A lysine projects from a helix of the target, a DUF7674 domain-containing protein from Cytophagales, and meets a glutamate, a tyrosine and a leucine of the starting nanobody. All structures and binding effects described here are computed, not measured.

Target sequence: MNFIIVKPQLSKEELIELIIKEFPPTKEDILDEIYEGLIHLQVGVLADYTNQCIQKSRFDEVSRIFQFFDAVIDKVDSETDNAFYVSFLEHIDMDDGSNKQNEAIKLLPKKYLEAYKGLRNFS

Starting nanobody: QVQLVESGGGLVQPGGSLRLSCAASGSISSFSEMGWYRQAPGEQRESVASMLLGRILVYADSVKGRFTISRDNAKNTVALQMNSLKPEDTAVYYCHAAYRGPDERIAYWGQGTQVTVSS

Predicted complex (target, then binder):
């Protein structure tokens, strides 16, 4: 028997605090006054950080970022869930055929691969 | 296959305390989430407290400051300390564990333990 599950939601503010705690290099950009109240831009900072980590071959950090995304995606509200797809996942460059990008996409949990490919085809 | 065994539920007066415990039969170090959900009659099951990635603590707003989730890796257990209990905390409490398989999130549930807060 399947239960209808209602999980506590992380507020947008709580999520931003978690991102800063887990990934301190995002702090200055994510707290930029221009981004305040704009969850898509704030989540986009994590995508920018991920791209930087890929370019620097910091694949342990890329793995940690994807594990964080996977762990919190079921805890956020619907707007933030959408932002994680269209402002985080869609904005990570993992499809140009380079060695670094090929290594990065292997770290993305398989359940997100179809969504990633779909998002990149429409952008 | 993972089995979750809950203990510690019961009847308590408002303002009282209970400690729930959940023992897991498999290694808990592989779980992306362990925690507690509750369901009151006629309501949907809701997350009460969760430990994500072994370290990130998430609580429902209604229990913050009163409930504390903790973990004992040596005993493969997760506990929920519930203080300052209120009648609205009355529910069946379920231990929950989940991990990410290659293609899916795999979740395990305990059978539930009743917590009743009544004068």
């Amino acid at each position: 028997m399947n239960f209808i599950i209602v999980k506590p939601q992380l507020s947008k503010e709580e999520l931003i605090e978690l991102i800063i705690k887990e990934f301190p290099p995002t702090k200055e950009d994510i707290l930029d006054e221009i981004y305040e109240g704009l969850i898509h831009l704030q989540v986009g900072v994590l995508a920018d950080y991920t791209n930087q980590c890929i370019q620097k071959s910091r694949f342990d950090e890329v793995s940690r970022i994807f594990q964080f995304f996977d762990a919190v995606i079921d805890k956020v509200d619907s707007e933030t869930d959408n932002a994680f797809y269209v402002s985080f996942l869609e904005h990570i460059d993992m499809d140009d055929g380079s060695n670094k990008q090929n290594e990065a996409i292997k770290l993305l949990p398989k359940k997100y691969l179809e969504a990633y490919k779909g998002l990149r085809n429409f952008s | 296959q993972v089995q979750l065994v809950e203990s510690g539920g019961g009847l308590v007066q408002p303002g009282g305390s209970l400690r729930l415990s959940c023992a897991a039969s498999g290694s808990i170090s592989s779980f992306s989430e362990m925690g507690w959900y509750r369901q009151a009659p006629g309501e949907q099951r809701e997350s009460v407290a969760s430990m994500l990635l072994g370290r990130i603590l998430v609580y429902a707003d209604s229990v913050k400051g009163r409930f504390t989730i903790s973990r004992d890796n040596a005993k493969n257990t997760v506990a929920l300390q519930m203080n300052s209990l209120k009648p609205e905390d009355t529910a069946v409490y379920y231990c929950h564990a989940a991990y990410r398989g290659p293609d899916e999130r795999i979740a395990y549930w305990g059978q539930g333990t009743q917590v009743t807060v009544s004068s």

Residues are numbered sequentially along each chain, not by an antibody scheme, and the lysine is target K75. Each trial modifies the best design so far, called the parent sequence.

In trial 1, R55Y+R100I weakens the predicted association relative to the parent sequence. Binder R55, in CDR2, forms a salt bridge with target E22, while R100, in CDR3, only grazes target D70. The variant has no reliable pose, so its contacts are unknown. Tyrosine cannot supply the charge for the bridge, but either replacement could be responsible, and both are dropped.

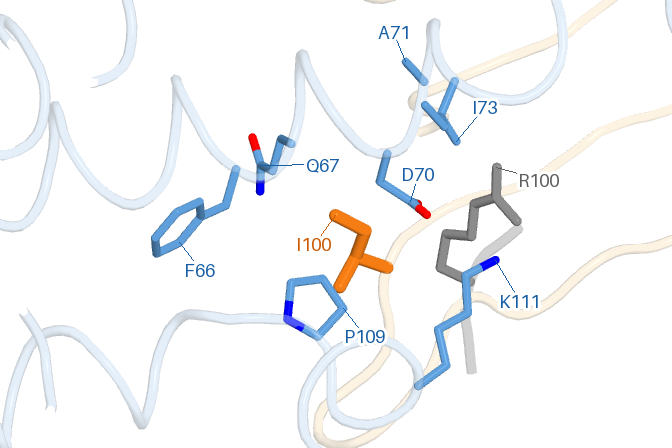
R100I is shown near target Q67, D70 and P109, with the old side chain gray, the new one orange and target residues blue. Each close-up shows one of several predicted models, with close polar atoms joined by dashes; a bond that most other predictions lack is treated as absent in the text.

In trial 2, L53F+P102S is predicted to make a poorer binder than the parent sequence. L53 in CDR2 rests against target A71, and P102 in CDR3 brushes target K110. The variant cannot be placed with confidence. A larger ring might crowd the helix, or losing proline might loosen the loop. Neither replacement is kept.

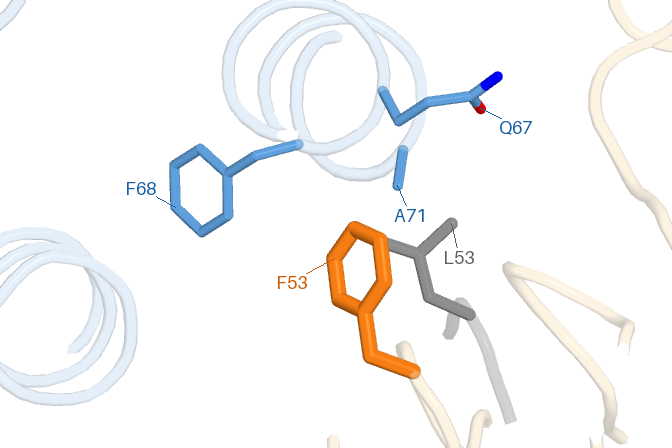
L53F is shown beside target Q67, F68 and A71.

In trial 3, the binder with R55G+D103T is expected to underperform the parent sequence. Glycine removes the side chain that pairs with target E22, and threonine removes a CDR3 negative charge lying against target K110. No dependable pose emerges to distinguish these losses, and the parent sequence stands.

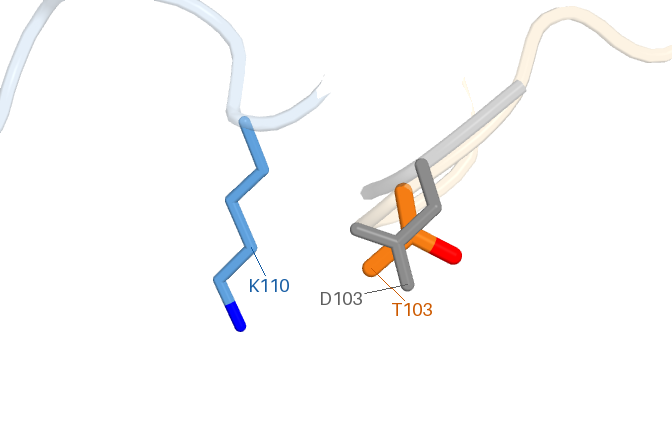
D103T is overlaid on the parent pose beside target K110.

In trial 4, modelled binding by the R55F variant trails that of the parent sequence. Its pose is uncertain, but position 55 is now tested alone. Although arginine sits near the like charge of target R64, its salt bridge to target E22 probably outweighs that repulsion. R55 stays.

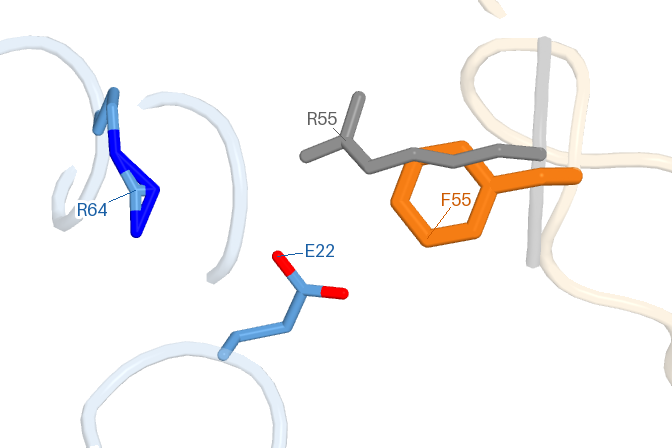
R55F is shown with target E22 and R64.

In trial 5, R100Y+G101S strengthens the predicted association relative to the parent sequence. Where arginine hardly reached target D70, Y100 lies against target Q67, D70 and P109 and hydrogen-bonds to the backbone of L107. S101 lightly touches target P109, whereas glycine had no steady contact.

Nearby, binder P102 gains packing against target L107 and a backbone hydrogen bond with K110, while binder R105 switches its salt bridge from target D74 to D70. CDR3 appears better seated as a whole, and both replacements are carried forward.

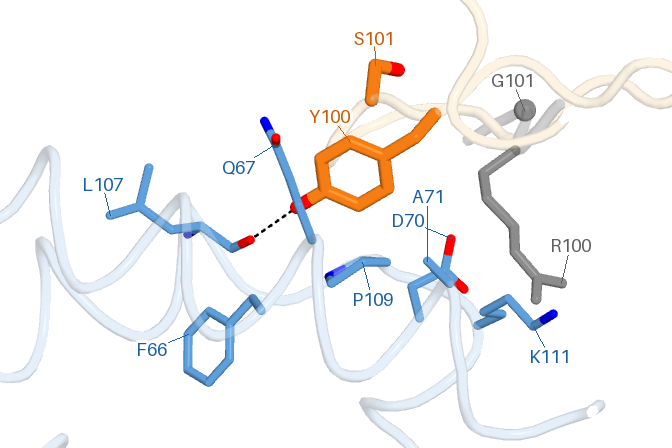
R100Y+G101S is shown with target Q67, D70, L107 and P109.

In trial 6, Y100F+P102I is predicted to make a better binder than the parent sequence. F100 lacks tyrosine's hydrogen bond and settles against target D70 and A71. I102 preserves the backbone bond to target K110 and extends its packing from L107 to P109, nonpolar partners that plausibly suit isoleucine. Binder R105 also regains its bridge to target D74 and bonds to the backbone of D70. The pair is kept, with the credit undivided.

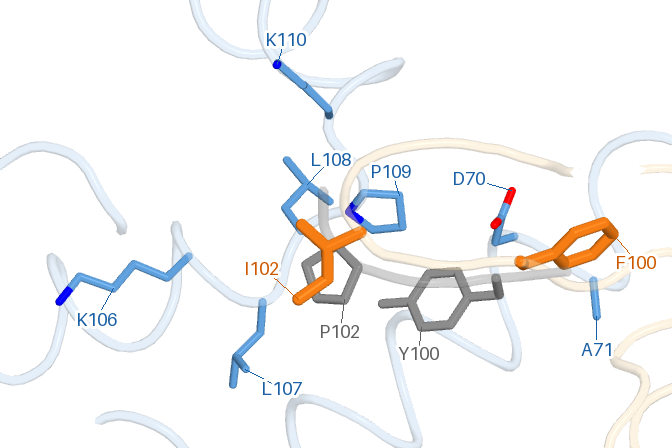
Y100F+P102I is shown with target D70, A71, L107, P109 and K110.

In trial 7, the binder with F100Y is expected to underperform the parent sequence. Both rings lie on target D70 and A71, and the restored hydroxyl does not recover its earlier hydrogen bond. Binder V58 even gains contact with target K75, so the contacts do not explain the decline. F100 is retained.

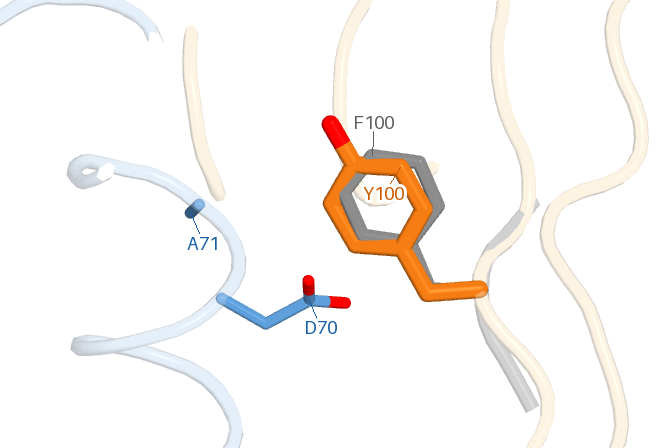
F100Y is shown beside target D70 and A71.

In trial 8, computed binding by the L53Q+I56M variant falls far behind that of the parent sequence. In CDR2, L53 covers target A71, and I56 nestles against target L18, E22 and F68. The variant has no trustworthy pose. A polar glutamine and a flexible methionine may fit this largely nonpolar surface poorly, and both are discarded.

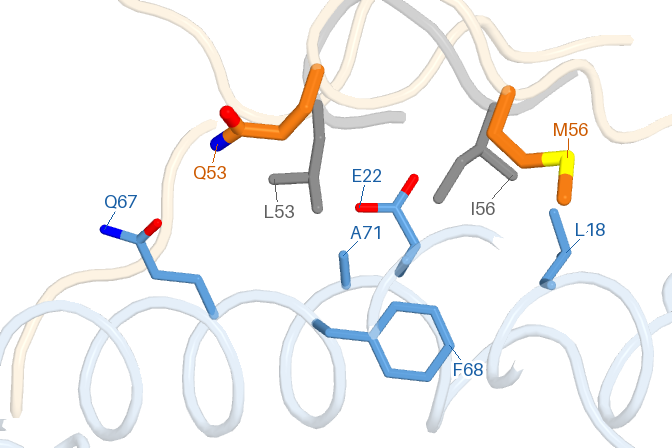
L53Q+I56M is overlaid on the parent pose near target L18, E22, F68 and A71.

In trial 9, S101R leaves the predicted association about the same as that of the parent sequence. Arginine, like serine, only skims target P109, which suggests that this side chain contributes little. Binder L53 and F100 gain some packing, while R105 loses its bond to the backbone of target D70. S101 remains.

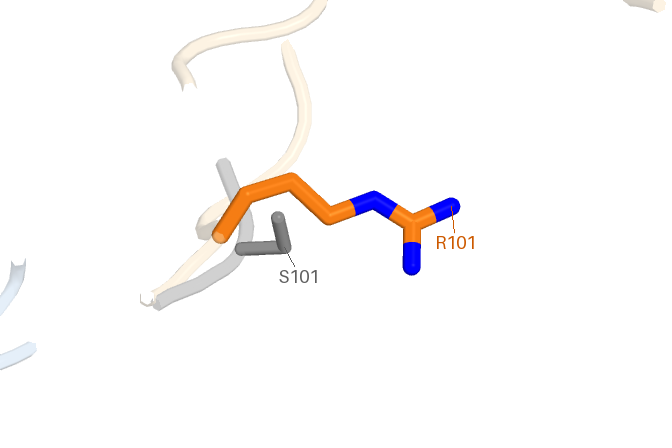
S101R is shown with no target residue close enough to be drawn.

In trial 10, E33Y+L52V is predicted to make a much poorer binder than the parent sequence. E33 in CDR1 forms a salt bridge with target K75, and L52 in CDR2 lies against that lysine and target A71. The variant cannot be reliably positioned. Removing the charge and shortening the leucine may leave the lysine poorly accommodated, so the parent sequence is unchanged.

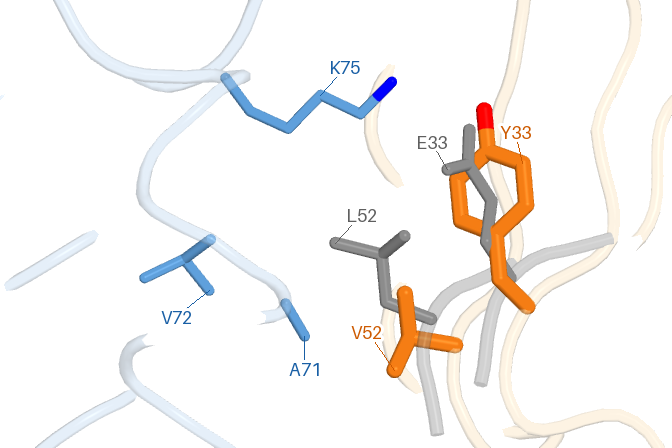
E33Y+L52V is overlaid on the parent pose near target A71, V72 and K75.

In trial 11, the binder with R105K is expected to outbind the parent sequence. Lysine keeps the salt bridge to target D74 and remains near the like charge of K111, but gives up arginine's bonds to D70. Meanwhile, binder L53 gains packing on target Q67, and binder F100 on target Q67 and P109. The benefit may therefore come from how neighbouring residues settle. K105 is carried forward.

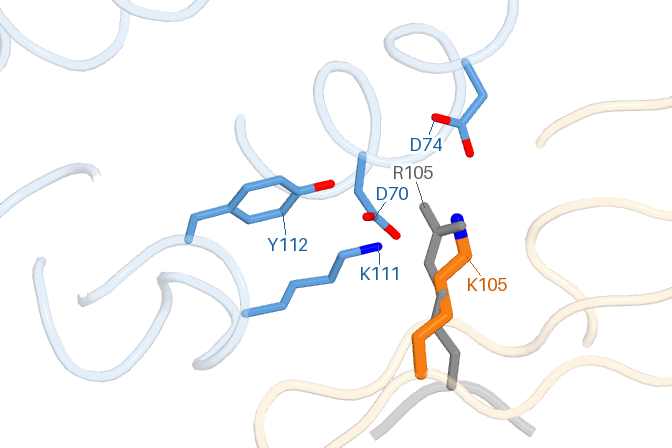
R105K is shown with target D70, D74, K111 and Y112.

In trial 12, modelled binding by the R55T+I56L variant trails that of the parent sequence by a wide margin. No convincing pose is found. Threonine cannot reproduce the salt bridge to target E22, and leucine's different branching may disturb the fit against target L18 and F68. Both replacements are dropped.

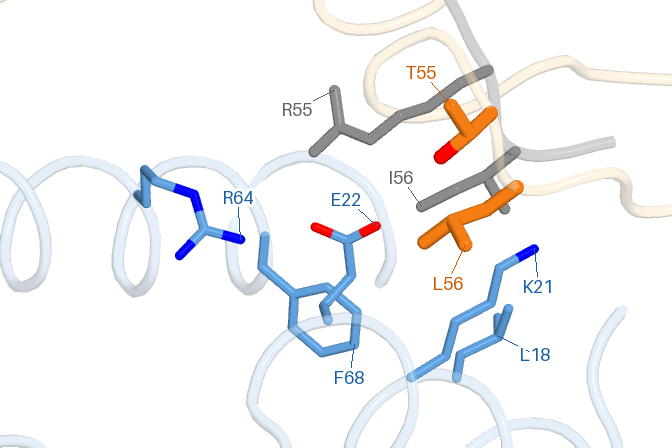
R55T+I56L is shown with target L18, E22, R64 and F68.

In trial 13, I102Y greatly weakens the predicted association relative to the parent sequence. Isoleucine fits against target L107 and P109 while its backbone bonds to K110. The variant's placement is uncertain, but tyrosine may be too bulky where the backbones approach so closely. I102 stays.

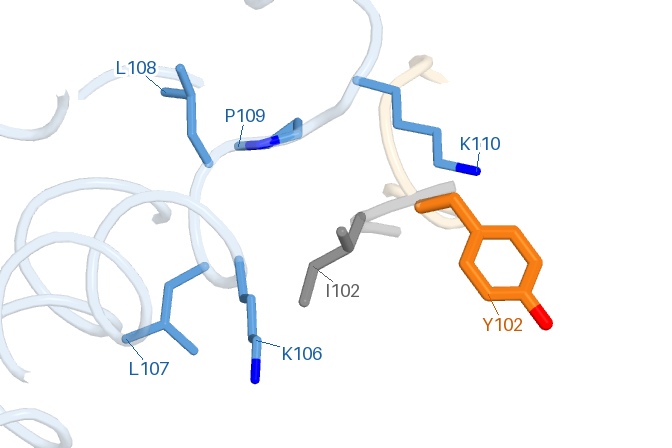
I102Y is overlaid on the parent pose beside target L107, P109 and K110.

In trial 14, V58L+Y59D is predicted to make a far poorer binder than the parent sequence. V58 in CDR2 lies along target Q9 and L10, with a backbone hydrogen bond to Q9, which binder Y59 scarcely touches. Extra bulk or a new charge could upset the fit to this loop, though no reliable pose shows how. Neither replacement is kept.

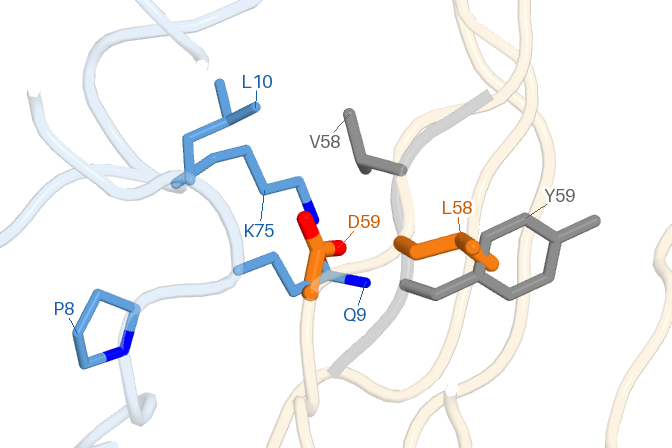
V58L+Y59D is overlaid on the parent pose near target Q9, L10 and K75.

In trial 15, the binder with F100K+K105R is expected to outbind the parent sequence. Position 100 trades packing on target Q67, D70 and P109 for a salt bridge with D74. Position 105 moves its bridge from target D74 to D70 and rests against K111 despite their like charges. Each aspartate thus has its own positive partner, a plausible source of the gain.

Elsewhere, binder E46 gains a bridge to target K7, and binder D103 exchanges its bridge to target K110 for packing. Binder L53 and I56 lose contact with target Q67 and E22, respectively. Both replacements are kept.

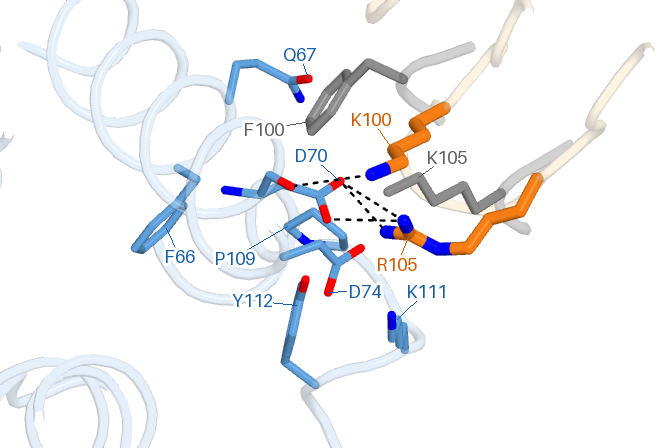
F100K+K105R is shown with target Q67, D70, D74, P109 and K111.

The best design overall differs from the start by R100K+G101S+P102I. It is predicted to bind far better, with a confidently modelled interface.

Final sequence: QVQLVESGGGLVQPGGSLRLSCAASGSISSFSEMGWYRQAPGEQRESVASMLLGRILVYADSVKGRFTISRDNAKNTVALQMNSLKPEDTAVYYCHAAYKSIDERIAYWGQGTQVTVSS

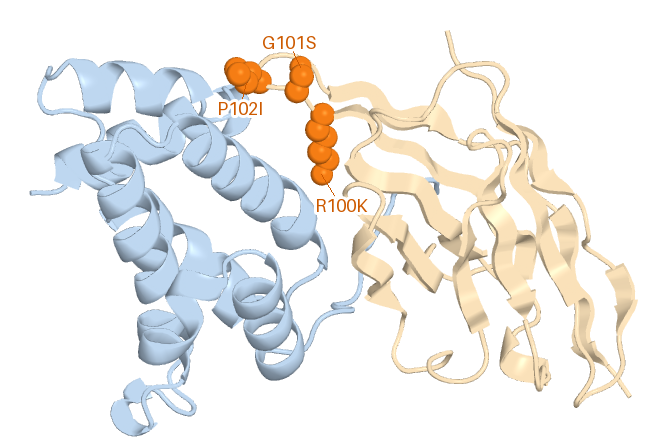
The final complex is shown with the target pale blue, the binder pale orange and the side chains of R100K+G101S+P102I as orange spheres.

The predictions favor a binder that combines complementary charges with compact nonpolar packing. Acidic E33 pairs with target K75, while basic R55, K100 and R105 pair with target E22, D74 and D70. Aliphatic L52, L53, I56 and V58 cover target A71, F68, L18 and L10, and aliphatic I102 sits where the binder backbone bonds to target K110. Binder position 101 tolerates serine or arginine, whereas positions 100 and 105 are best chosen together.

The predictions argue most directly against an uncharged ring at binder position 55 and tyrosine at 102. Paired replacements involving E33 or the aliphatic CDR2 residues are also disfavored, although their individual costs remain unresolved.